# Nanobody mutations against a RES/Xre antitoxin

The starting design was a 113-residue nanobody (VHH) directed at the antitoxin of a type II RES/Xre toxin-antitoxin system from Bacteroidota, possibly a single domain of that protein. All structures and effects described here are a structural model's predictions, plausible but untested.

Target sequence: IREGVKKTDWKQLIHYTGSTEKEFEHILPASISSMQKKAVYGKETSERIYELARLFGIGYEVFDSKEDFKKWLMTPARTLGGKIPFELLDSSFGFEMVENEIIRIQYNVYS

Starting nanobody: QVQLVESGGGLVQPGRSLRLSCAASGYTIKHNPFAWYRQAPGKQRELVASIFGDGATNYADSVKGRFTISRDNGKNTVYLQMNSLKPEDTAVYYCNVMFEDYWGQGTQVTVSS

This is the structural model for those sequences.
């Protein structure tokens, strides 16, 4: 019954994002080679995959297009101290910071 | 403490419909990915349907066109509408926070004449 993310489910997320596994290399605590070899992932890798799925769900809902969200992820943000949001996604705190910024953008668009 | 509680299962005749509910507590469903899985006796648990934060959905080929996954963020509940039920749909159905280890206890669906 347990419990790690299956590789087949990870591939669904990759397809959903329109990205490649390589683009997420710095986010995952496992090498791309390891991700390709294993059928089921460990807890840390699985939690990172969940965080990605949540973040992309929010971004795809808030931004006008998937392309706009992905472009924003790769653009230095003044509100994040000039950091590229995508580069912050190597920790749960970084995911939280980026999520909070997307939500703030949402409120500003509709205020 | 996260809890997912499935309901709506039962015994029905082939061709009938059921609607399963997955009520979440201690966990906000908005923006989060969810899935329904099922497990028939002696078989491995299989993915039936999934829904991502923006509403994008996926379905197993065996249920496509008959089942619909949805969510109601206001009620913090995920649904599975199951139409045109077949005996091969008989299983315990589980709600799951996709990519996480949060599962409900399951609800039995039995389709038999």
């Amino acid at each position: 019954i347990r419990e790690g993310v299956k590789k087949t489910d990870w591939k669904q997320l990759i397809h959903y994002t329109g990205s490649t596994e390589k683009e997420f290399e710095h986010i995952l605590p496992a090498s791309i080679s390891s991700m390709q070899k294993k059928a089921v992932y460990g807890k840390e890798t699985s939690e990172r995959i969940y965080e990605l799925a949540r973040l992309f769900g929010i971004g795809y809902e808030v931004f006008d297009s998937k392309e706009d969200f992905k472009k924003w992820l790769m653009t230095p943000a003044r509100t994040l101290g000039g950091k590229i949001p995508f580069e912050l996604l190597d920790s749960s705190f970084g995911f939280e910071m980026v999520e909070n910024e997307i939500i703030r953008i949402q409120y500003n668009v509709y205020s | 403490q996260v809890q997912l509680v499935e309901s709506g299962g039962g015994l029905v005749q082939p061709g009938r419909s059921l609607r399963l509910s997955c009520a979440a507590s201690g966990y906000t469903i908005k923006h989060n990915p969810f899935a329904w899985y099922r497990q028939a006796p002696g078989k491995q648990r299989e993915l039936v349907a999934s829904i991502f934060g923006d509403g994008a959905t996926n379905y197993a080929d065996s249920v496509k066109g008959r089942f619909t996954i949805s969510r109601d963020n206001g009620k913090n509940t995920v649904y599975l509408q199951m139409n045109s039920l077949k005996p091969e749909d008989t299983a315990v159905y589980y709600c799951n926070v996709m990519f996480e280890d949060y599962w409900g206890q399951g609800t039995q669906v039995t389709v038999s004449s």

Residues are numbered sequentially along each chain, not by an antibody scheme.

The nanobody sat on a mostly helical surface. In CDR1, Y27, N32 and P33 gathered around target Y50, while H31 reached target I58 and E61. In CDR2, F52, D54 and A56 surrounded target Y16. In CDR3, F99 lay against target V5, D9, I49, Y50 and A53, and D101 formed a salt bridge with target R2. Framework Y37 added a hydrogen bond to target D9.

Each step mutated the reference, meaning the best design so far, and was compared with it.

## Step 1: Y27R

Y27 in CDR1, which hydrogen-bonded to target Y50, became arginine. The variant was predicted to bind much more weakly and was dropped. It had no reliable pose, but a flexible, charged chain may have been a poor substitute for a ring holding its hydroxyl in position.

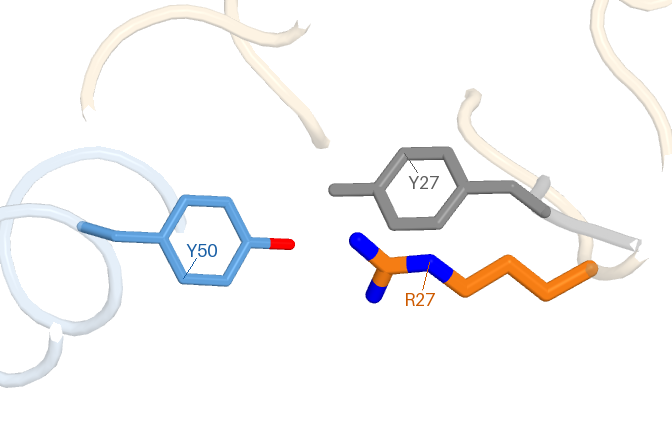
Y27R near target Y50, laid onto the reference pose, with the old side chain gray, the new one orange and target residues blue. Only one of the repeated predictions is pictured each time, with dashes for its possible hydrogen bonds; the text follows the consensus of the predictions, so the two can differ.

## Step 2: P33G, F52Y and E100P

Binder P33 and E100 both rested on target Y50, and binder F52 on target L13 and Y16. With glycine at 33, tyrosine at 52 and proline at 100, predicted binding was far weaker, so the starting design stayed. The model could not place the variant with confidence. Removing one proline and adding another could have reshaped two loops, though no single mutation could be blamed.

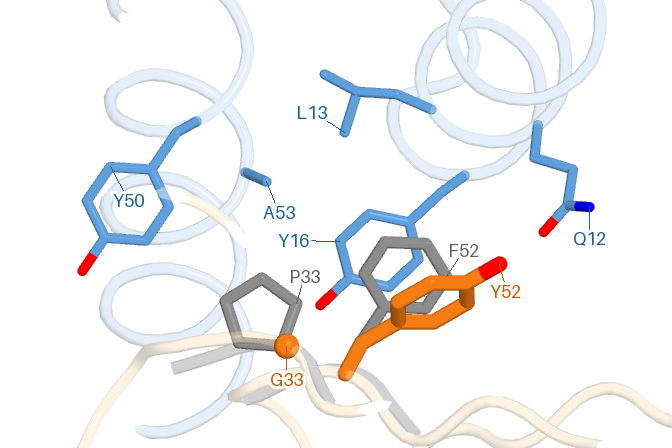
F52Y and P33G laid onto the reference pose, with target Q12, L13, Y16, Y50 and A53.

## Step 3: G53F and D54F

Two CDR2 neighbors became phenylalanine. G53 had only grazed target Y16, G57 and E61, whereas D54 hydrogen-bonded to target Y16 and lay against Y16, Y60 and E61. The pair was predicted to bind more weakly and was not kept. No dependable pose emerged; losing the aspartate's hydrogen bond was one possible cause.

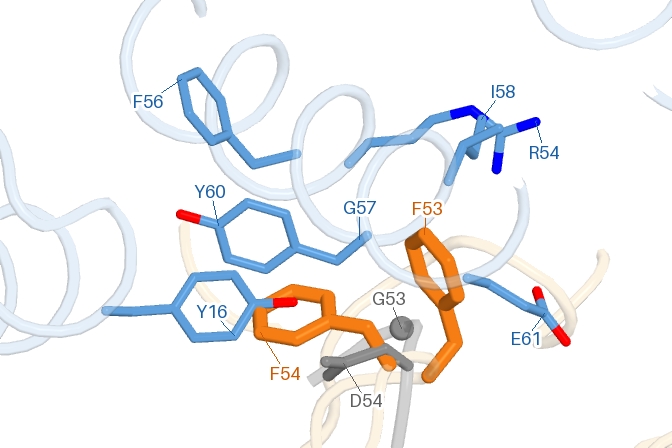
D54F and G53F laid onto the reference pose, near target Y16, G57, Y60 and E61.

## Step 4: P33Y and E100Q

The binder's P33 and E100, both touching target Y50, became tyrosine and glutamine. Much weaker binding was predicted, and the reference stood. With the pose uncertain, the effect of a bulky ring in CDR1 could not be separated from that of a lost charge in CDR3.

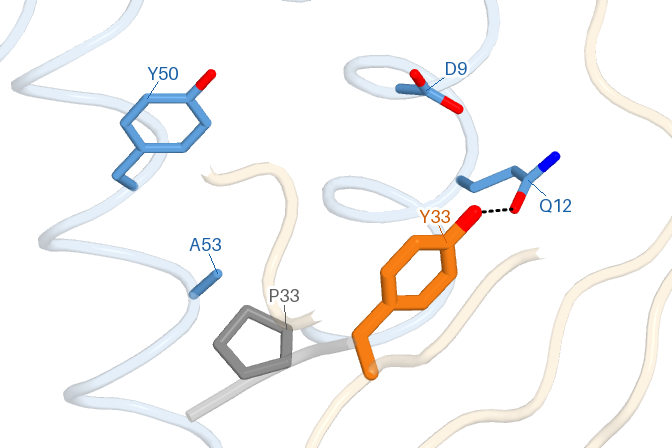
P33Y with target D9, Q12, Y50 and A53.

## Step 5: G53Y

Binder G53, in faint contact with target Y16, G57 and E61, was changed to tyrosine. This design was predicted to bind much more tightly and became the reference.

The new ring lay against target Y16, A53 and G57, and the nanobody shifted. Framework Y37 gained contacts with target K6 and T8, and framework L47 with target Q12, while CDR1 residues Y27 and H31 lost their hold on target Y50, I58 and E61. The added aromatic surface and framework contacts probably outweighed those losses.

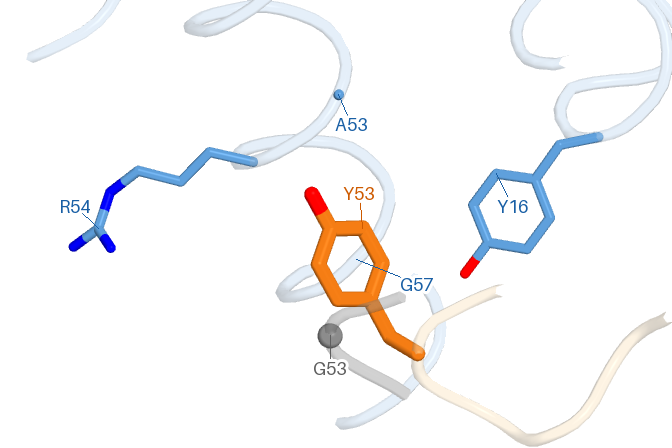
G53Y with target Y16, A53, R54 and G57.

## Step 6: F52Y and E100A

In the shifted pose, binder F52 touched target Q12, L13 and Y16, and binder E100 formed a salt bridge with target R2. Replacing them with tyrosine and alanine gave a design predicted to bind far more weakly, which was set aside. It could not be positioned reliably. This pose may have needed the salt bridge, or may not have accommodated the extra hydroxyl.

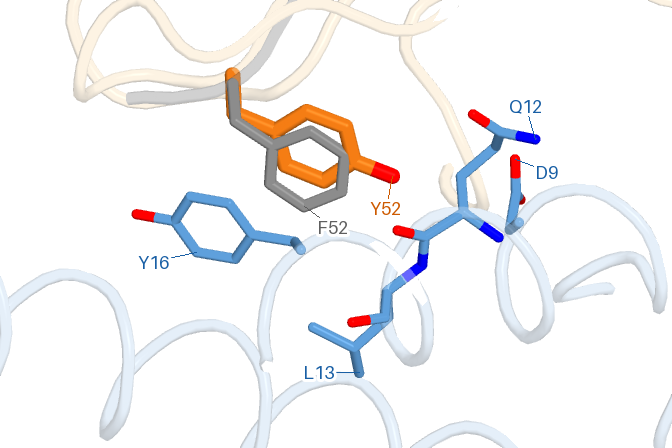
F52Y laid onto the reference pose, with target D9, Q12, L13 and Y16.

## Step 7: F52Y, Y53G and E100A

The same two mutations were combined with a return to glycine at binder position 53, removing the ring that lay on target Y16, A53 and G57. Tighter binding was predicted, and this became the reference, differing from the start by F52Y and E100A.

The pose shifted again, restoring the Y27 and H31 contacts and giving up the framework contacts gained in step 5. Binder Y52 hydrogen-bonded to target Q12 while still touching L13 and Y16, and binder A100 rested on target Y50. Only position 53 distinguished this design from step 6, so the pair's effect depended on that residue, probably through the pose it favored.

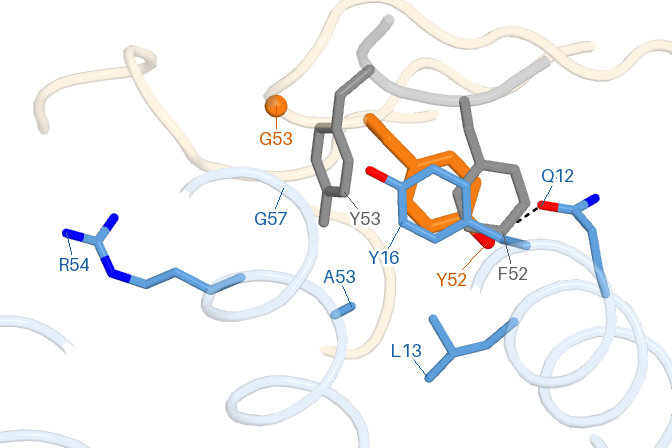
F52Y and Y53G with target Q12, L13, Y16, A53, R54 and G57.

## Step 8: P33N, S50E and F99L

Binder P33 now just brushed target Y50, A53 and R54, binder S50 hydrogen-bonded to target Q12, and binder F99 lay among target V5, D9, L13, I49, Y50 and A53. Changing them to asparagine, glutamate and leucine was predicted to weaken binding greatly, and none was retained. The pose was unresolved. Losing the well-surrounded ring was a plausible cause, but either other mutation could have contributed.

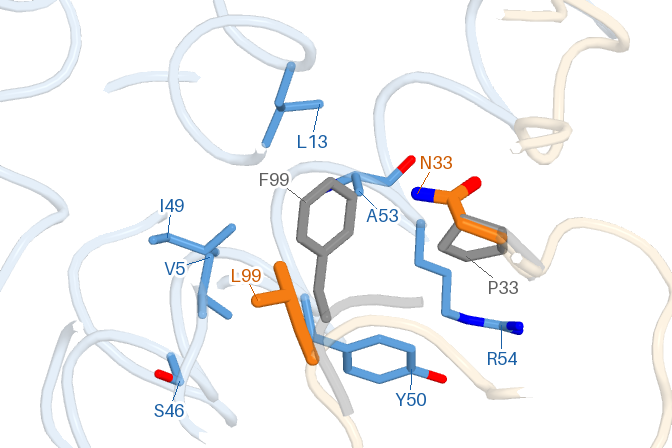
F99L and P33N laid onto the reference pose, near target V5, L13, I49, Y50 and A53.

## Step 9: D54I

Isoleucine replaced binder D54, which hydrogen-bonded to target Y16 and touched Y60 and E61. The prediction was for much weaker binding, so aspartate stayed. No trustworthy pose was found, but a branched hydrocarbon could not have supplied that hydrogen bond and may have suited the CDR2 turn poorly.

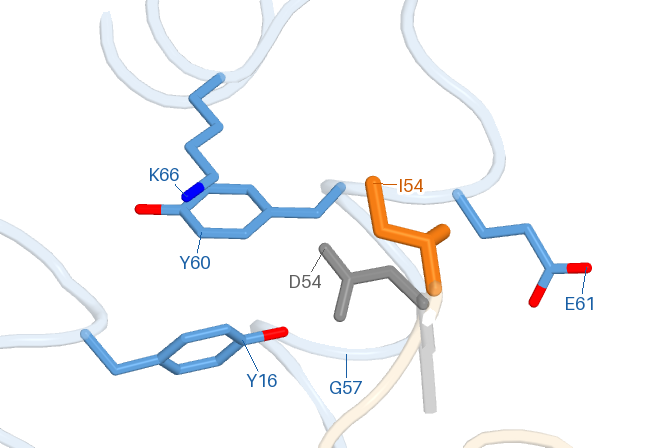
D54I with target Y16, G57, Y60, E61 and K66.

## Step 10: Y52Q and D54L

Binder Y52, bonded to target Q12 and lying on L13 and Y16, became glutamine, while D54, bonded to target Y16, became leucine. This variant was predicted to bind far more weakly and was discarded. Its placement was uncertain. Removing both a ring and a hydrogen bond around target Y16 probably left CDR2 little to hold.

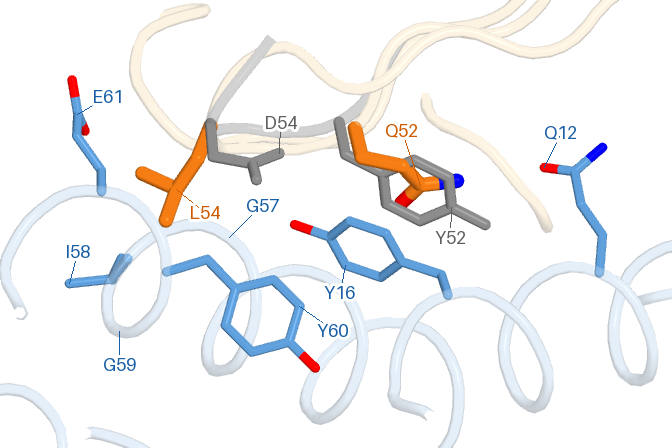
D54L and Y52Q laid onto the reference pose, near target Q12, Y16, Y60 and E61.

## Step 11: G53A

A methyl group was added at binder G53, which sat at the edge of contact with target G57 and E61. Predicted binding became much weaker, and glycine was kept.

The alanine touched target G57, binder P33 met target A53, and binder D54 gained a salt bridge with target K66. However, D54 lost its bond to target Y16 and its contact with Y60, and binder Y52 lost its bond to target Q12. The methyl seemingly disturbed CDR2 without offering the broad compensating surface that tyrosine had in step 5.

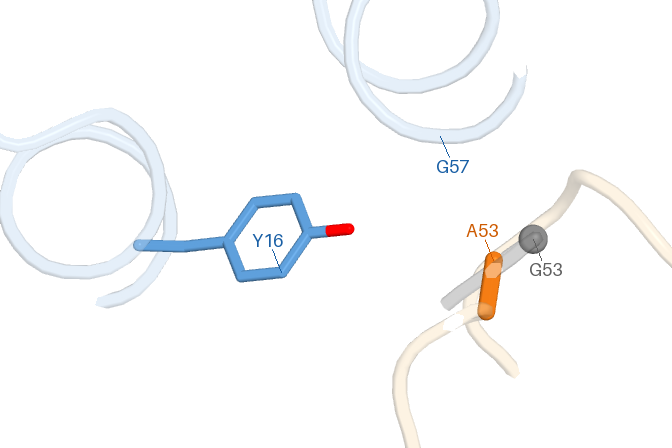
G53A with target Y16 and G57.

## Step 12: P33Q and N58L

Binder P33, lightly touching target Y50, A53 and R54, became glutamine, and CDR2 residue N58, resting on target Q12, became leucine. Together they were predicted to weaken binding sharply, leaving the reference unchanged. There was no credible pose to explain this. The proline may have mattered for loop shape, but it was never mutated alone.

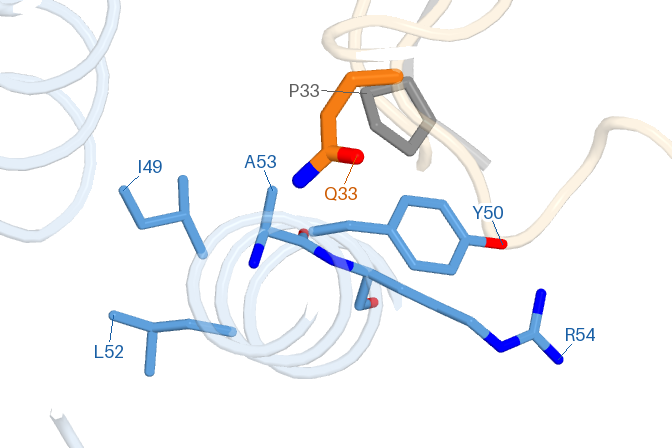
P33Q laid onto the reference pose, with target I49, Y50, L52, A53 and R54.

## Step 13: G53N

Asparagine was placed at binder G53, beside target G57 and E61. The design was predicted to bind much more weakly and was not carried forward. The model settled on no clear pose. Like alanine, asparagine may have unsettled the loop while offering too little surface in return.

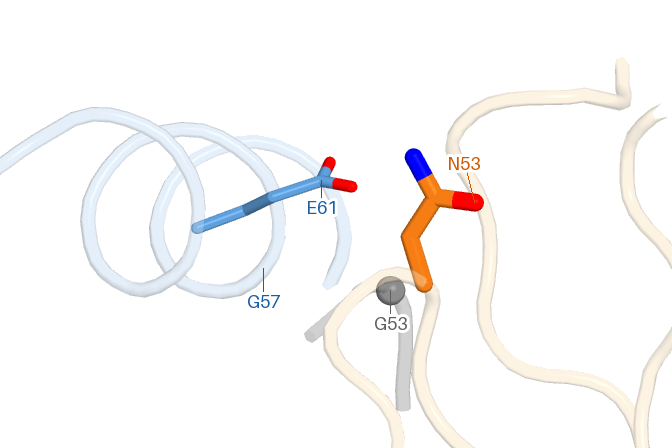
G53N laid onto the reference pose, with target G57 and E61.

## Step 14: N32G

N32 in CDR1, which hydrogen-bonded to target Y50 and R54, was reduced to glycine. Predicted binding was about the same, and the reference was retained. The glycine only skimmed target R54, while binder D54 gained a backbone-to-backbone hydrogen bond with target G57. Either that compensated, or the asparagine's bonds had contributed little beyond what water could provide.

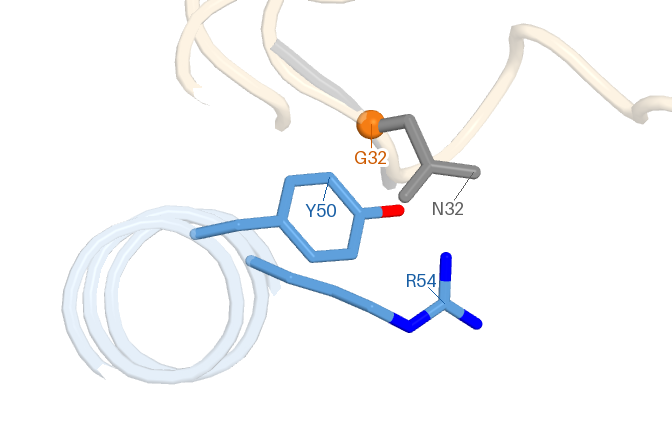
N32G with target Y50 and R54.

## Step 15: F99I

Binder F99, set among target V5, D9, L13, I49, Y50 and A53, became isoleucine. Far weaker binding was predicted, so phenylalanine remained.

The isoleucine reached only target Y50. Binder P33 gained contact with target A53, but binder R45, M98 and A100 lost their contacts with target K6, D9 and Y50, respectively. A short, branched side chain apparently could not span the space between the target helices, and its neighbors loosened with it.

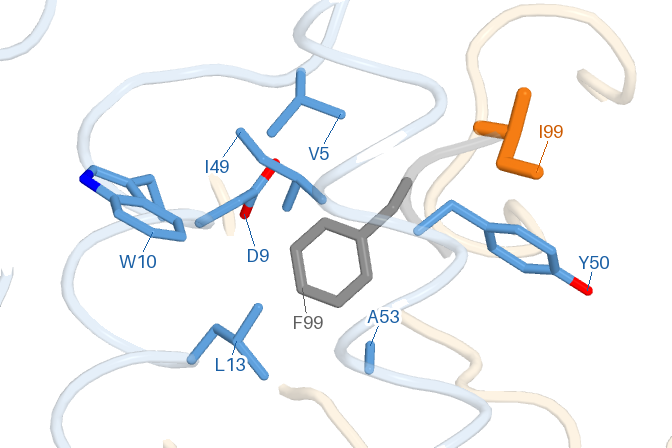
F99I with target V5, D9, W10, L13, I49, Y50 and A53.

## Step 16: D54N

Binder D54, bonded to target Y16 and touching Y60 and E61, was exchanged for its neutral counterpart, asparagine. The variant was predicted to bind much more weakly and was dropped. Although no firm pose was obtained, the two residues' similar size suggested that the carboxylate itself mattered, perhaps as a stronger acceptor for the hydroxyl of target Y16.

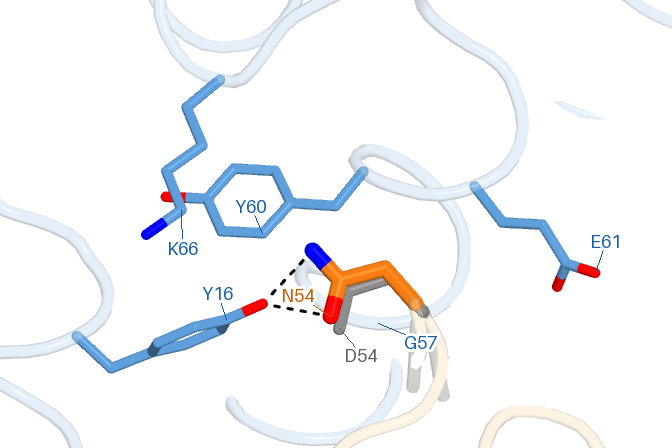
D54N with target Y16, G57, Y60, E61 and K66.

## Step 17: N58V and F99Y

Valine replaced binder N58, which lay on target Q12, and tyrosine replaced F99 in its largely hydrophobic site. The resulting design was predicted to bind more tightly and took over as the reference.

Binder V58 still touched target Q12. Y99 kept the phenylalanine's contacts and added hydrogen bonds to the backbone of target D9 and L13, although binder Y52 lost contact with L13. A hydroxyl finding backbone partners while the ring stayed seated was an appealing explanation, but the valine's share was not isolated.

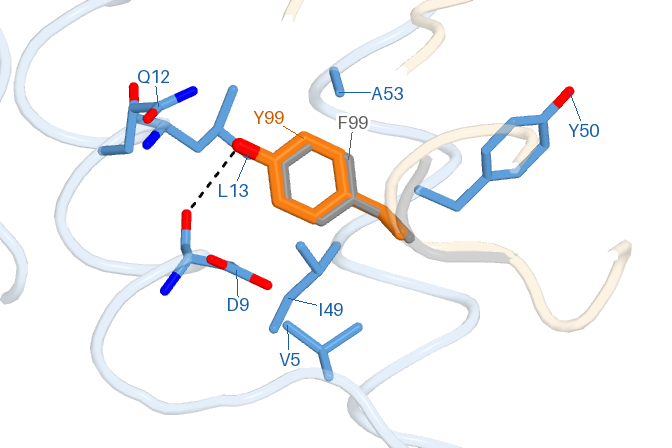
F99Y with target V5, D9, Q12, L13, I49, Y50 and A53.

## Step 18: H31W and D101H

Binder H31, which touched target I58 and hydrogen-bonded to E61, became tryptophan. Binder D101, which lay on target R2 and bonded to the backbone of E3, became histidine. Binding was predicted to be much weaker, and neither mutation was kept.

W31 lay against target I58 and E61 without the hydrogen bond, and H101 contacted target K43 instead. Binder P33 gained contact with target A53 and R54, but M98 lost target D9 and Y99 lost its bond to target L13. Giving up polar anchors in both loops probably cost more than the new packing returned.

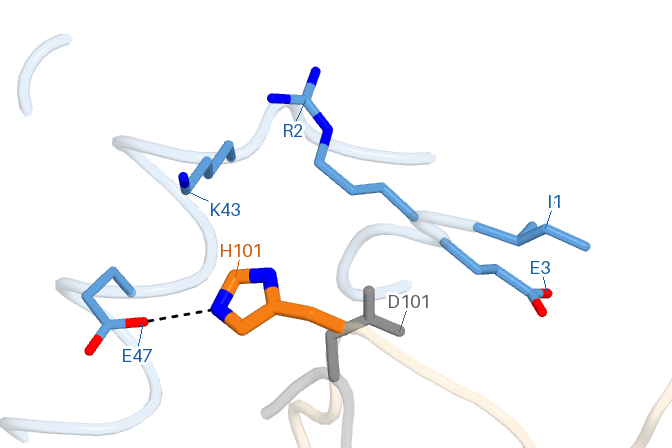
D101H with target I1, R2, E3, K43 and E47.

## The final design

The best design came from step 17 and carried F52Y, N58V, F99Y and E100A. It was predicted to bind much more tightly than the start, with a confidently modelled interface.

Final nanobody: QVQLVESGGGLVQPGRSLRLSCAASGYTIKHNPFAWYRQAPGKQRELVASIYGDGATVYADSVKGRFTISRDNGKNTVYLQMNSLKPEDTAVYYCNVMYADYWGQGTQVTVSS

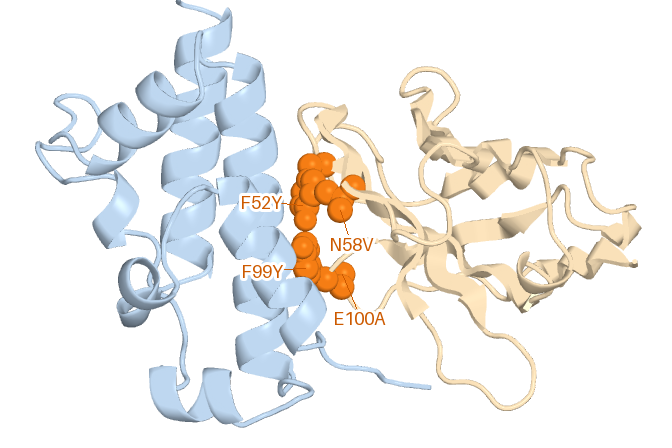
The final complex, with the target pale blue, the nanobody pale orange and side chains differing from the start shown as orange spheres.

## What the target wants from a binder

The predictions favored an aromatic ring at binder position 99, spanning target V5, L13, I49, Y50 and A53, with tyrosine also able to bond to the backbone. Around target Y16 and Q12, they favored aspartate at binder 54 and tyrosine at 52, the latter alongside glycine at 53 and alanine at 100. Tyrosine at 53 supported a different pose that did not combine with F52Y and E100A.

Near target Y50, binder Y27 appeared worth keeping, whereas N32 was dispensable. Binder P33, H31 and D101 were best left alone, on weaker evidence, since each changed only alongside other mutations.

The predictions argued against short aliphatic side chains at 99, hydrophobic or amide replacements at 54, alanine or asparagine at 53, and arginine at 27.